Q: What surface does this nanobody cover on its target, a META domain-containing protein from Halomonas?

The target sequence is: MLAACSSAPKDTAETPVADDAKLYGPVVGERWNLLLVGTNERLSLPETPFFRIGKDGRVSGHDGCNRFTGRVQLGDNERIAFSELASTRMACPDQESVQRVTAMLENAYRYLIDHDRLVFFGPDSRVLGGWRQAN

The starting nanobody is: EVQLQESGGGLVQAGGSLRLSCAASGRTFSIVAMGWFRQAPGKEREFVAEIRWSDGRTYYADSVKGRFTISRDNAKNTVYLQMNSLKPEDTAVYYCAALLRGEIVQYYWGQGTQVTVSS

Folding the sequences together gives this model.
Amino acid sequence: MLAACSSAPKDTAETPVADDAKLYGPVVGERWNLLLVGTNERLSLPETPFFRIGKDGRVSGHDGCNRFTGRVQLGDNERIAFSELASTRMACPDQESVQRVTAMLENAYRYLIDHDRLVFFGPDSRVLGGWRQAN
Amino acid sequence: EVQLQESGGGLVQAGGSLRLSCAASGRTFSIVAMGWFRQAPGKEREFVAEIRWSDGRTYYADSVKGRFTISRDNAKNTVYLQMNSLKPEDTAVYYCAALLRGEIVQYYWGQGTQVTVSS
Repeated sequence: MLAACSSAPKDTAETPVADDAKLYGPVVGERWNLLLVGTNERLSLPETPFFRIGKDGRVSGHDGCNRFTGRVQLGDNERIAFSELASTRMACPDQESVQRVTAMLENAYRYLIDHDRLVFFGPDSRVLGGWRQAN
Repeated sequence: EVQLQESGGGLVQAGGSLRLSCAASGRTFSIVAMGWFRQAPGKEREFVAEIRWSDGRTYYADSVKGRFTISRDNAKNTVYLQMNSLKPEDTAVYYCAALLRGEIVQYYWGQGTQVTVSS
């Protein structure tokens, strides 16, 4: 079973294992807590939104009211793309703020990390918001 | 808190070259990255190029890759944009931009310099 039991699913280059490519880099593995939407707006939500990106290309976290999961792809030059974001359905007193958090993730195109700060930019390089690495 | 001074704009024929410079002063110890955006008449300001201050990593808009080169001189807190093989669609006001360390990163802008590429 050469291809089946190898230490890495490298037979993947073609079709099979859906590119189990592992994600790497400073954005992966860390918990990121929301600081700001845009350049200067703090949200007031029941819980501080956060997320974590796994090496398997999955993201999980909390949008301020509900837990969510989704997928993430990373590319060259700090390219990032979130997709398939889905959340639980607990009642939320401020759905507008939650939608702004999830829209930030859905519109993220490039990131920058400086020490414990993470910033997302949209495709036009406008700042979408910022996050702080949890300890 | 940071002041940005651009220079080097002007009129050039298609296929020609220009080199823009931008010197930063003020709170320069907080600079994380510097770069260039441009705004053509009737359009939104768009990203052109950026260089990270700590390691010199560069980023380019697809429309300028292979033609433009960003570089820096950390001692002078200056960023340069070498623009080669210029096309009429590169005509715009070019703005120097700096990202400074803080609670969240926000661009600081220069006054802009006009680049006009005639056909």

A: It covers a patch of largely hydrophobic strands and the loops beside them, with both acidic and basic side chains around the edge. Every structure and binding outcome discussed here is computed, with nothing measured. Residues are numbered sequentially along each chain, not by an antibody scheme.

Q: With the starting nanobody as the current lead, what does the mutation R101D do?

A: R101, in CDR3, forms a salt bridge with target D114. The candidate is predicted to bind more weakly and is set aside. It has no reliably modelled position on the target, but an acid facing D114 would probably turn attraction into repulsion.

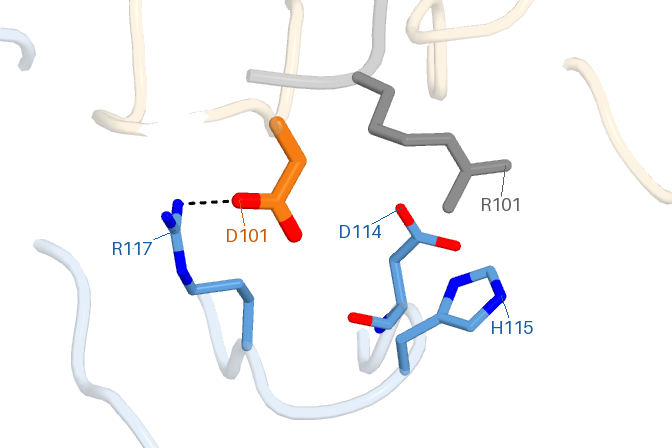
R101D near target D114, H115 and R117, with the old side chain gray, the new one orange and target residues blue. The close-ups each come from a single predicted structure, whose polar contacts are dashed; only those that persist from model to model count as bonds in the text.

Q: What about V32S, in CDR1?

A: V32 rests against target D114. With serine, predicted binding is weaker, so valine stays. The new contacts are uncertain, though a small polar side chain may fill the space less well.

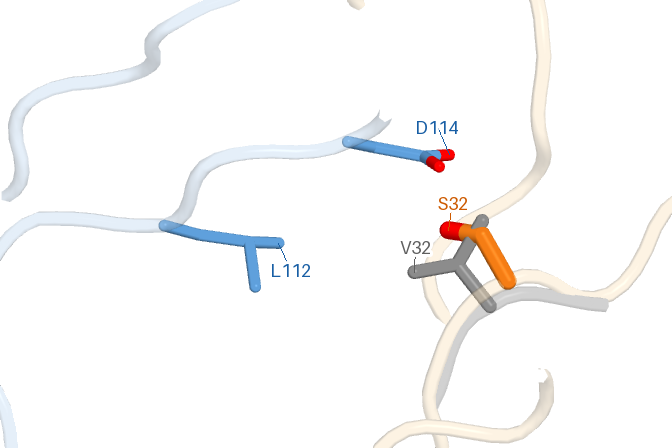
V32S beside target L112 and D114.

Q: How does L99V fare?

A: L99, in CDR3, only grazes target L112 and F121. This candidate is expected to bind more weakly, and its placement is unresolved. The shorter valine may fall out of reach of that hydrophobic pair.

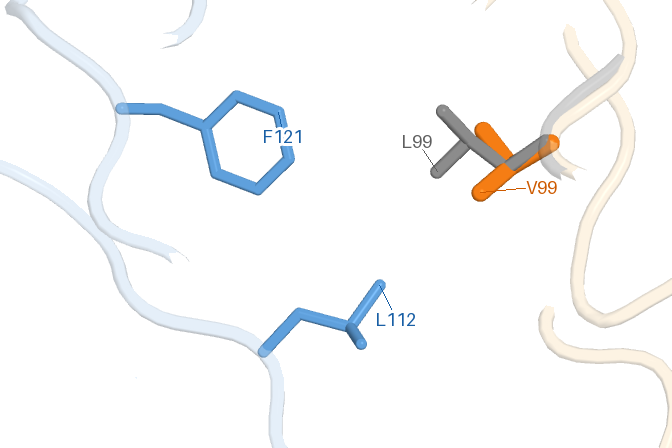
L99V laid onto the current lead's pose, with target L112 and F121.

Q: What happens with R101E?

A: It replaces the arginine paired with target D114, and the prediction is again weaker binding. There is no dependable structure to inspect. Both acids fare worse despite their different lengths, which points to charge as the likely cause.

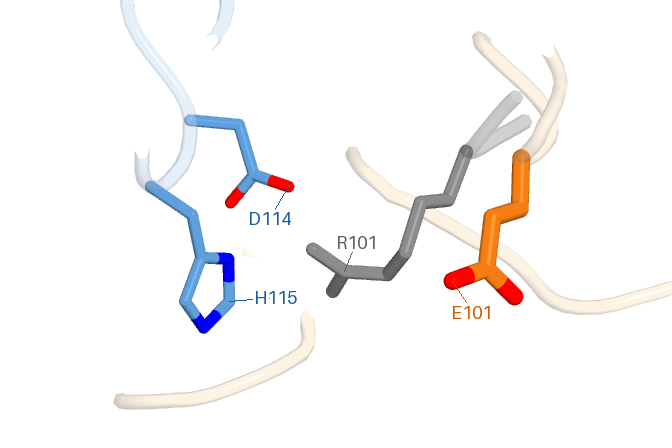
R101E near target D114 and H115.

Q: And E103Q?

A: E103, in CDR3, makes a salt bridge with target R42. The glutamine version is predicted to bind more weakly, leaving the current lead unchanged. Its contacts cannot be read with confidence, but glutamine is about the size of glutamate, so the missing charge probably matters.

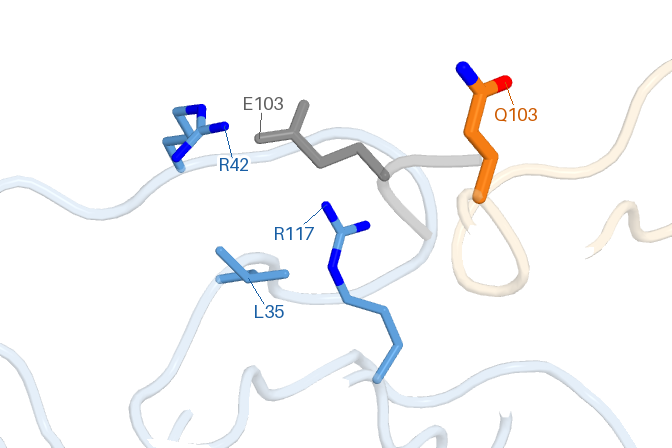
E103Q with target L35, R42 and R117.

Q: What comes of making T58Q, I104L and V105P together?

A: T58, in CDR2, brushes target N77. In CDR3, I104 lightly touches target L36, T39 and V119, while V105 lies against V119. The candidate is predicted to bind much more tightly and becomes the current lead.

Q58 holds no consistent contact, L104 settles against target L36, V119, G129 and G130, and P105 stays on V119. Proline restricts the backbone and may hold CDR3 in a shape that suits these strands, but this comparison cannot credit any single mutation.

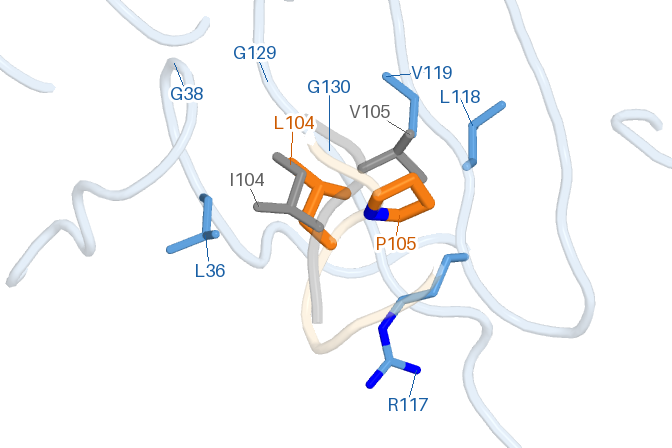
I104L and V105P among target L36, V119, G129, G130 and their neighbours.

Q: What does Y59H do on that background?

A: Y59, in CDR2, lies against target N77 and R110 and hydrogen bonds to E78. Histidine gives tighter predicted binding and is carried forward. H59 still touches target R110 and now hydrogen bonds to the backbone of N77. The smaller ring may bring its polar atoms into better alignment with this loop.

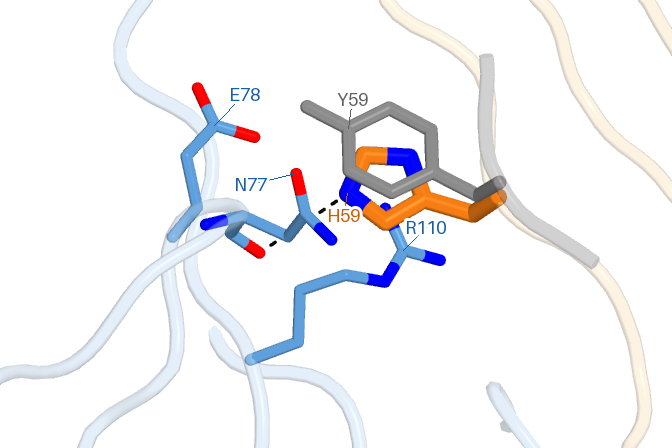
Y59H beside target N77, E78 and R110.

Q: How about E50D, R52S and L99F in one candidate?

A: In CDR2, E50 forms a salt bridge with target R110, and R52 forms one with target E78 while touching L112. L99 skims target L112 and F121. The combination is expected to bind far more weakly and is dropped.

D50 keeps its salt bridge, F99 spreads over target L112, V119, F121 and V127, and binder H59 gains hydrogen bonds to target E78 and R110. S52, however, has no stable partner. Losing the arginine may outweigh the gains, though the mutations are not separated here.

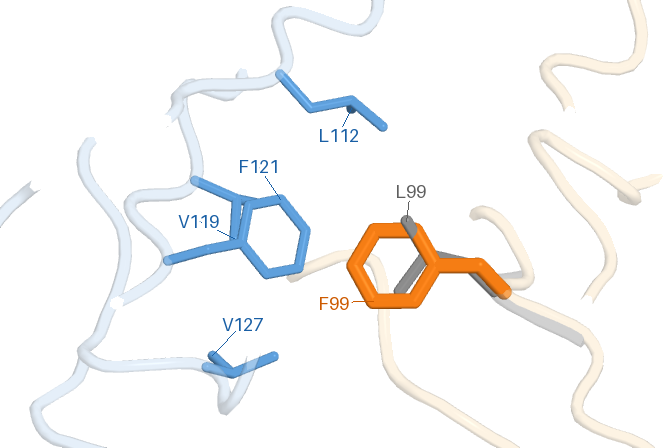
L99F with target L112, V119, F121 and V127.

Q: What is the effect of V32I?

A: In the current lead, V32 sits against target L112 and D114. Predicted binding is much weaker with isoleucine, so valine remains. I32 touches the same pair, but binder H59 loses its backbone bond to target N77 and its packing against R110, and binder Y107 leaves target V127. The extra bulk may nudge the nanobody out of position.

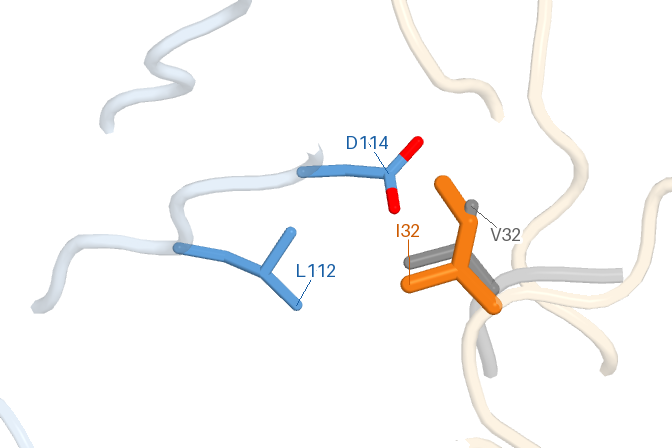
V32I against target L112 and D114.

Q: What about L104I, which restores the starting residue?

A: L104 contacts target L36, V119, G129 and G130. The candidate is predicted to bind more tightly and takes over as the current lead. I104 keeps target L36, G129 and G130 while trading V119 for L35. Binder E103 picks up target L36, and binder P105 loses a contact with target R117.

Isoleucine branches nearer the backbone, which may suit the surface over these glycines. The result also suggests that the earlier gain came from T58Q, V105P or both.

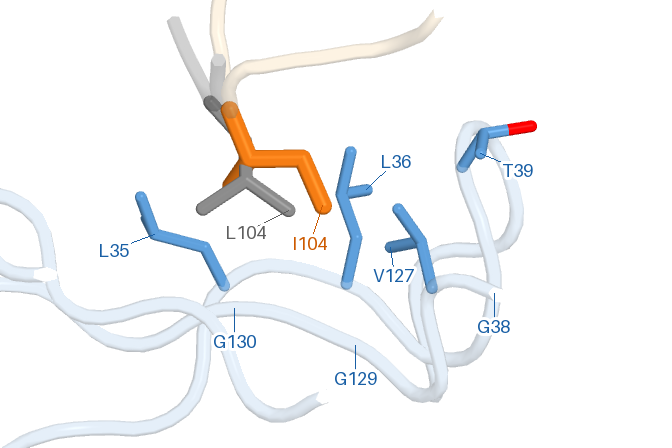
L104I among target L35, L36, G129, G130 and nearby residues.

Q: How do V32T, R52L and I104T behave together?

A: V32 touches target L112 and D114, R52 pairs with target E78 and touches L112, and I104 covers target L35, L36, G129 and G130. Far weaker binding is predicted, and none of the mutations is kept. No trustworthy arrangement emerges. Removing a charge while making two hydrophobic side chains more polar could account for it, but their shares are unknown.

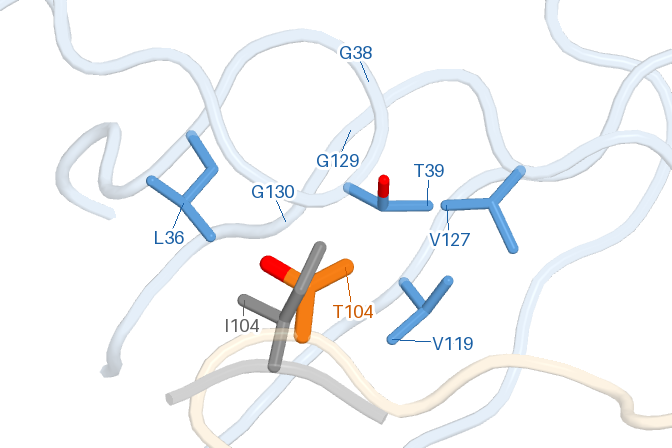
I104T near target L36, V119, G129, G130 and their neighbours.

Q: Does V32I behave differently now that position 104 is isoleucine?

A: V32 still lies on target L112 and D114, and once more the candidate is expected to bind much more weakly. I32 retains both contacts, and framework F37 gains one with target S125. In CDR2, however, R52 comes off target L112, R57 stops packing against target E78, and Q58 loses the backbone hydrogen bond it now makes to target N77. A larger residue at position 32 again seems to disturb CDR2.

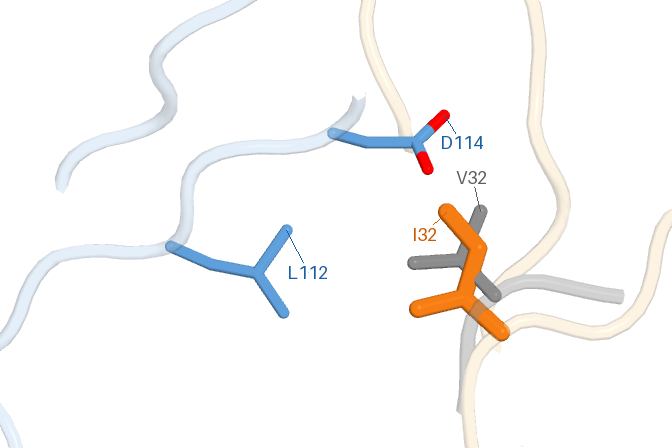
V32I alongside target L112 and D114.

Q: And R52Y?

A: R52 has its salt bridge to target E78 and leans on L112. The prediction for tyrosine is much weaker binding, so arginine stays. Y52 keeps the L112 contact but cannot form the salt bridge. Binder F37 gains target S125, while binder R57 loses its packing against target E78, and Q58 and H59 lose hydrogen bonds to target N77. The positive charge probably anchors CDR2, consistent with the combinations containing R52S and R52L.

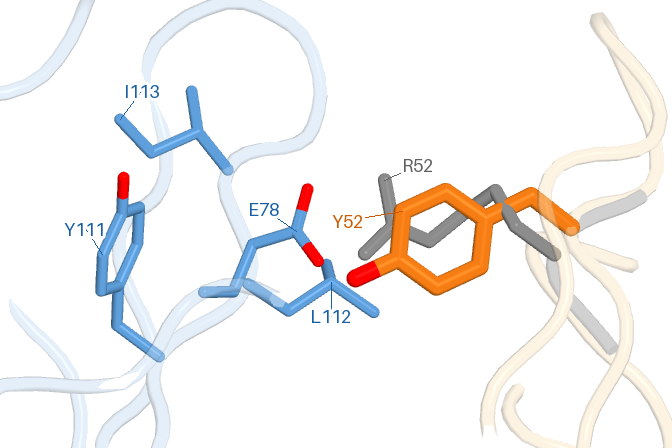
R52Y with target E78, Y111, L112 and I113.

Q: What does P105D do?

A: P105 rests on target V119. This candidate is predicted to bind far more weakly and is discarded. D105 touches target L36 instead, binder I104 reaches target D114 and V119, and binder Y107 bonds to the backbone of target S125. Meanwhile binder V32, R57 and Q58 lose contacts with target D114, E78 and N77, respectively. A charge on this hydrophobic patch, together with a freer backbone, may shift the whole interface.

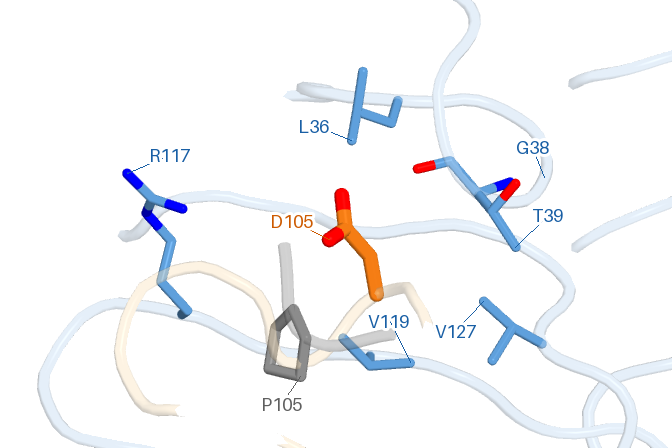
P105D near target L36, R117, V119 and surrounding residues.

Q: How does I104P turn out?

A: I104 lies across target L35, L36, G129 and G130. With proline, computed binding is much weaker, so isoleucine is retained. The complex is too uncertain to show new contacts. Proline has less hydrophobic reach, and placing it directly before P105 may distort the loop.

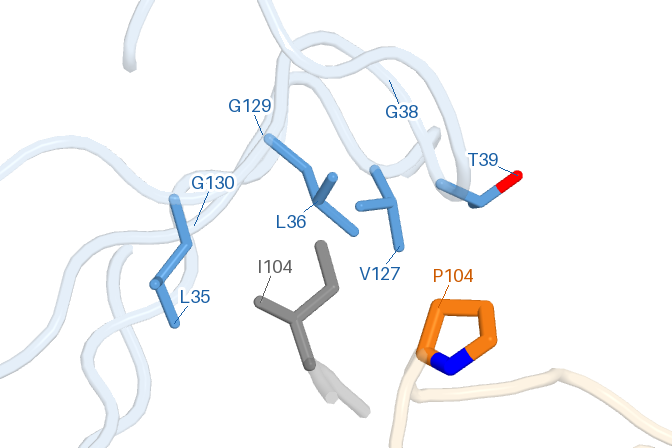
I104P laid onto the current lead's pose, near target L35, L36, G129 and G130.

Q: What about Y107W?

A: Y107, in CDR3, sits against target F121 and V127. The tryptophan candidate is predicted to bind more tightly, making it the current lead. W107 stays on F121 and hydrogen bonds to the backbone of target S125, and binder L99 now rests on F121 too. The indole offers both a broad hydrophobic face and a hydrogen bond donor, which plausibly suits this edge of the patch. The gain comes even though binder R52 now lies close to the similarly charged target R110.

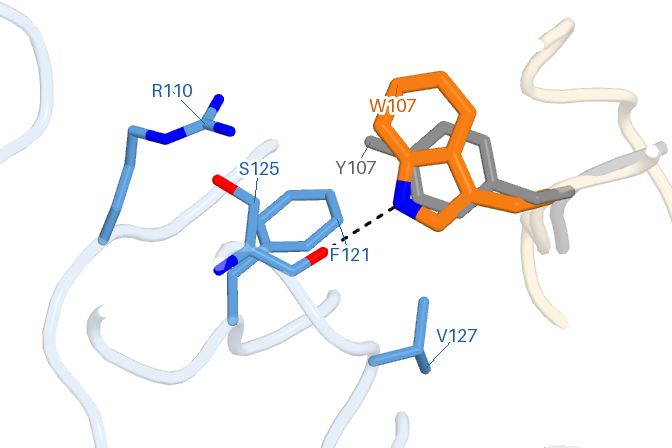
Y107W with target R110, F121, S125 and V127.

Q: And P105L?

A: P105 contacts target V119. Leucine is expected to make the nanobody bind more weakly, so proline stays. L105 touches target D114 as well as V119, but binder I104 trades target G129 for T39, and binder Q58 and Q106 lose hydrogen bonds to target N77 and T39, respectively. Since leucine and aspartate both fall short, proline's backbone constraint probably matters, with the hydrophobic replacement costing less.

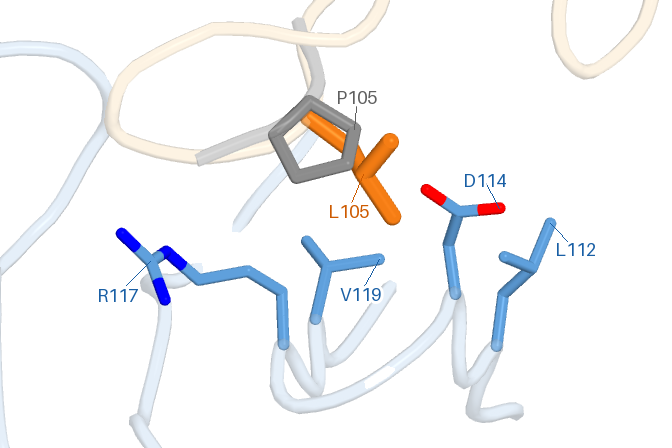
P105L beside target L112, D114, R117 and V119.

Q: Which design comes out best overall?

A: The one carrying T58Q, Y59H, V105P and Y107W. It is predicted to bind far more tightly than the start, and its interface is modelled with confidence.

Its sequence is: EVQLQESGGGLVQAGGSLRLSCAASGRTFSIVAMGWFRQAPGKEREFVAEIRWSDGRQHYADSVKGRFTISRDNAKNTVYLQMNSLKPEDTAVYYCAALLRGEIPQWYWGQGTQVTVSS

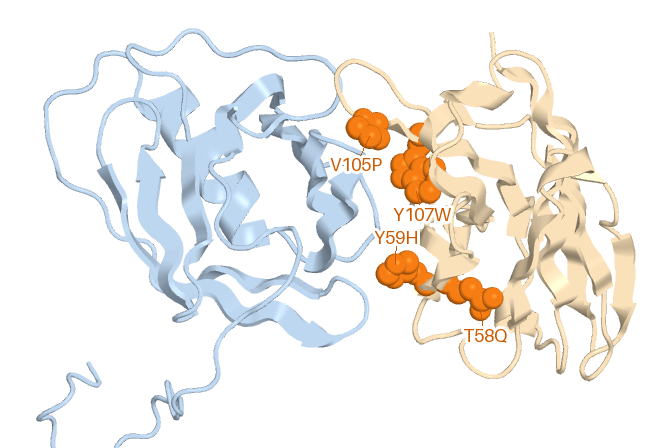
The final complex, with the target pale blue, the binder pale orange and side chains that differ from the start as orange spheres.

Q: What does this target want from a binder?

A: The predictions favor a closely fitted hydrophobic centre surrounded by matched charges. In CDR3, that means isoleucine at 104 over target L35, L36, G129 and G130, proline at 105 on target V119, and leucine at 99 with tryptophan at 107 on target F121. Valine suits position 32, and histidine at 59 supplies hydrogen bonding to the loop around target N77.

Among the charges, they favor R52 opposite target E78, R101 opposite target D114 and E103 opposite target R42. Binder E44, E50 and R57 also pair with target R126, R110 and E78, respectively, although no candidate isolates their contributions.

They argue against reversing the charge at 101, removing it at 52 or 103, using a larger or a small polar residue at 32, shortening 99, putting proline at 104, or replacing it at 105, especially with an acid. Added local contacts tend to bring no predicted benefit when CDR2 loses its hold around target N77 and E78.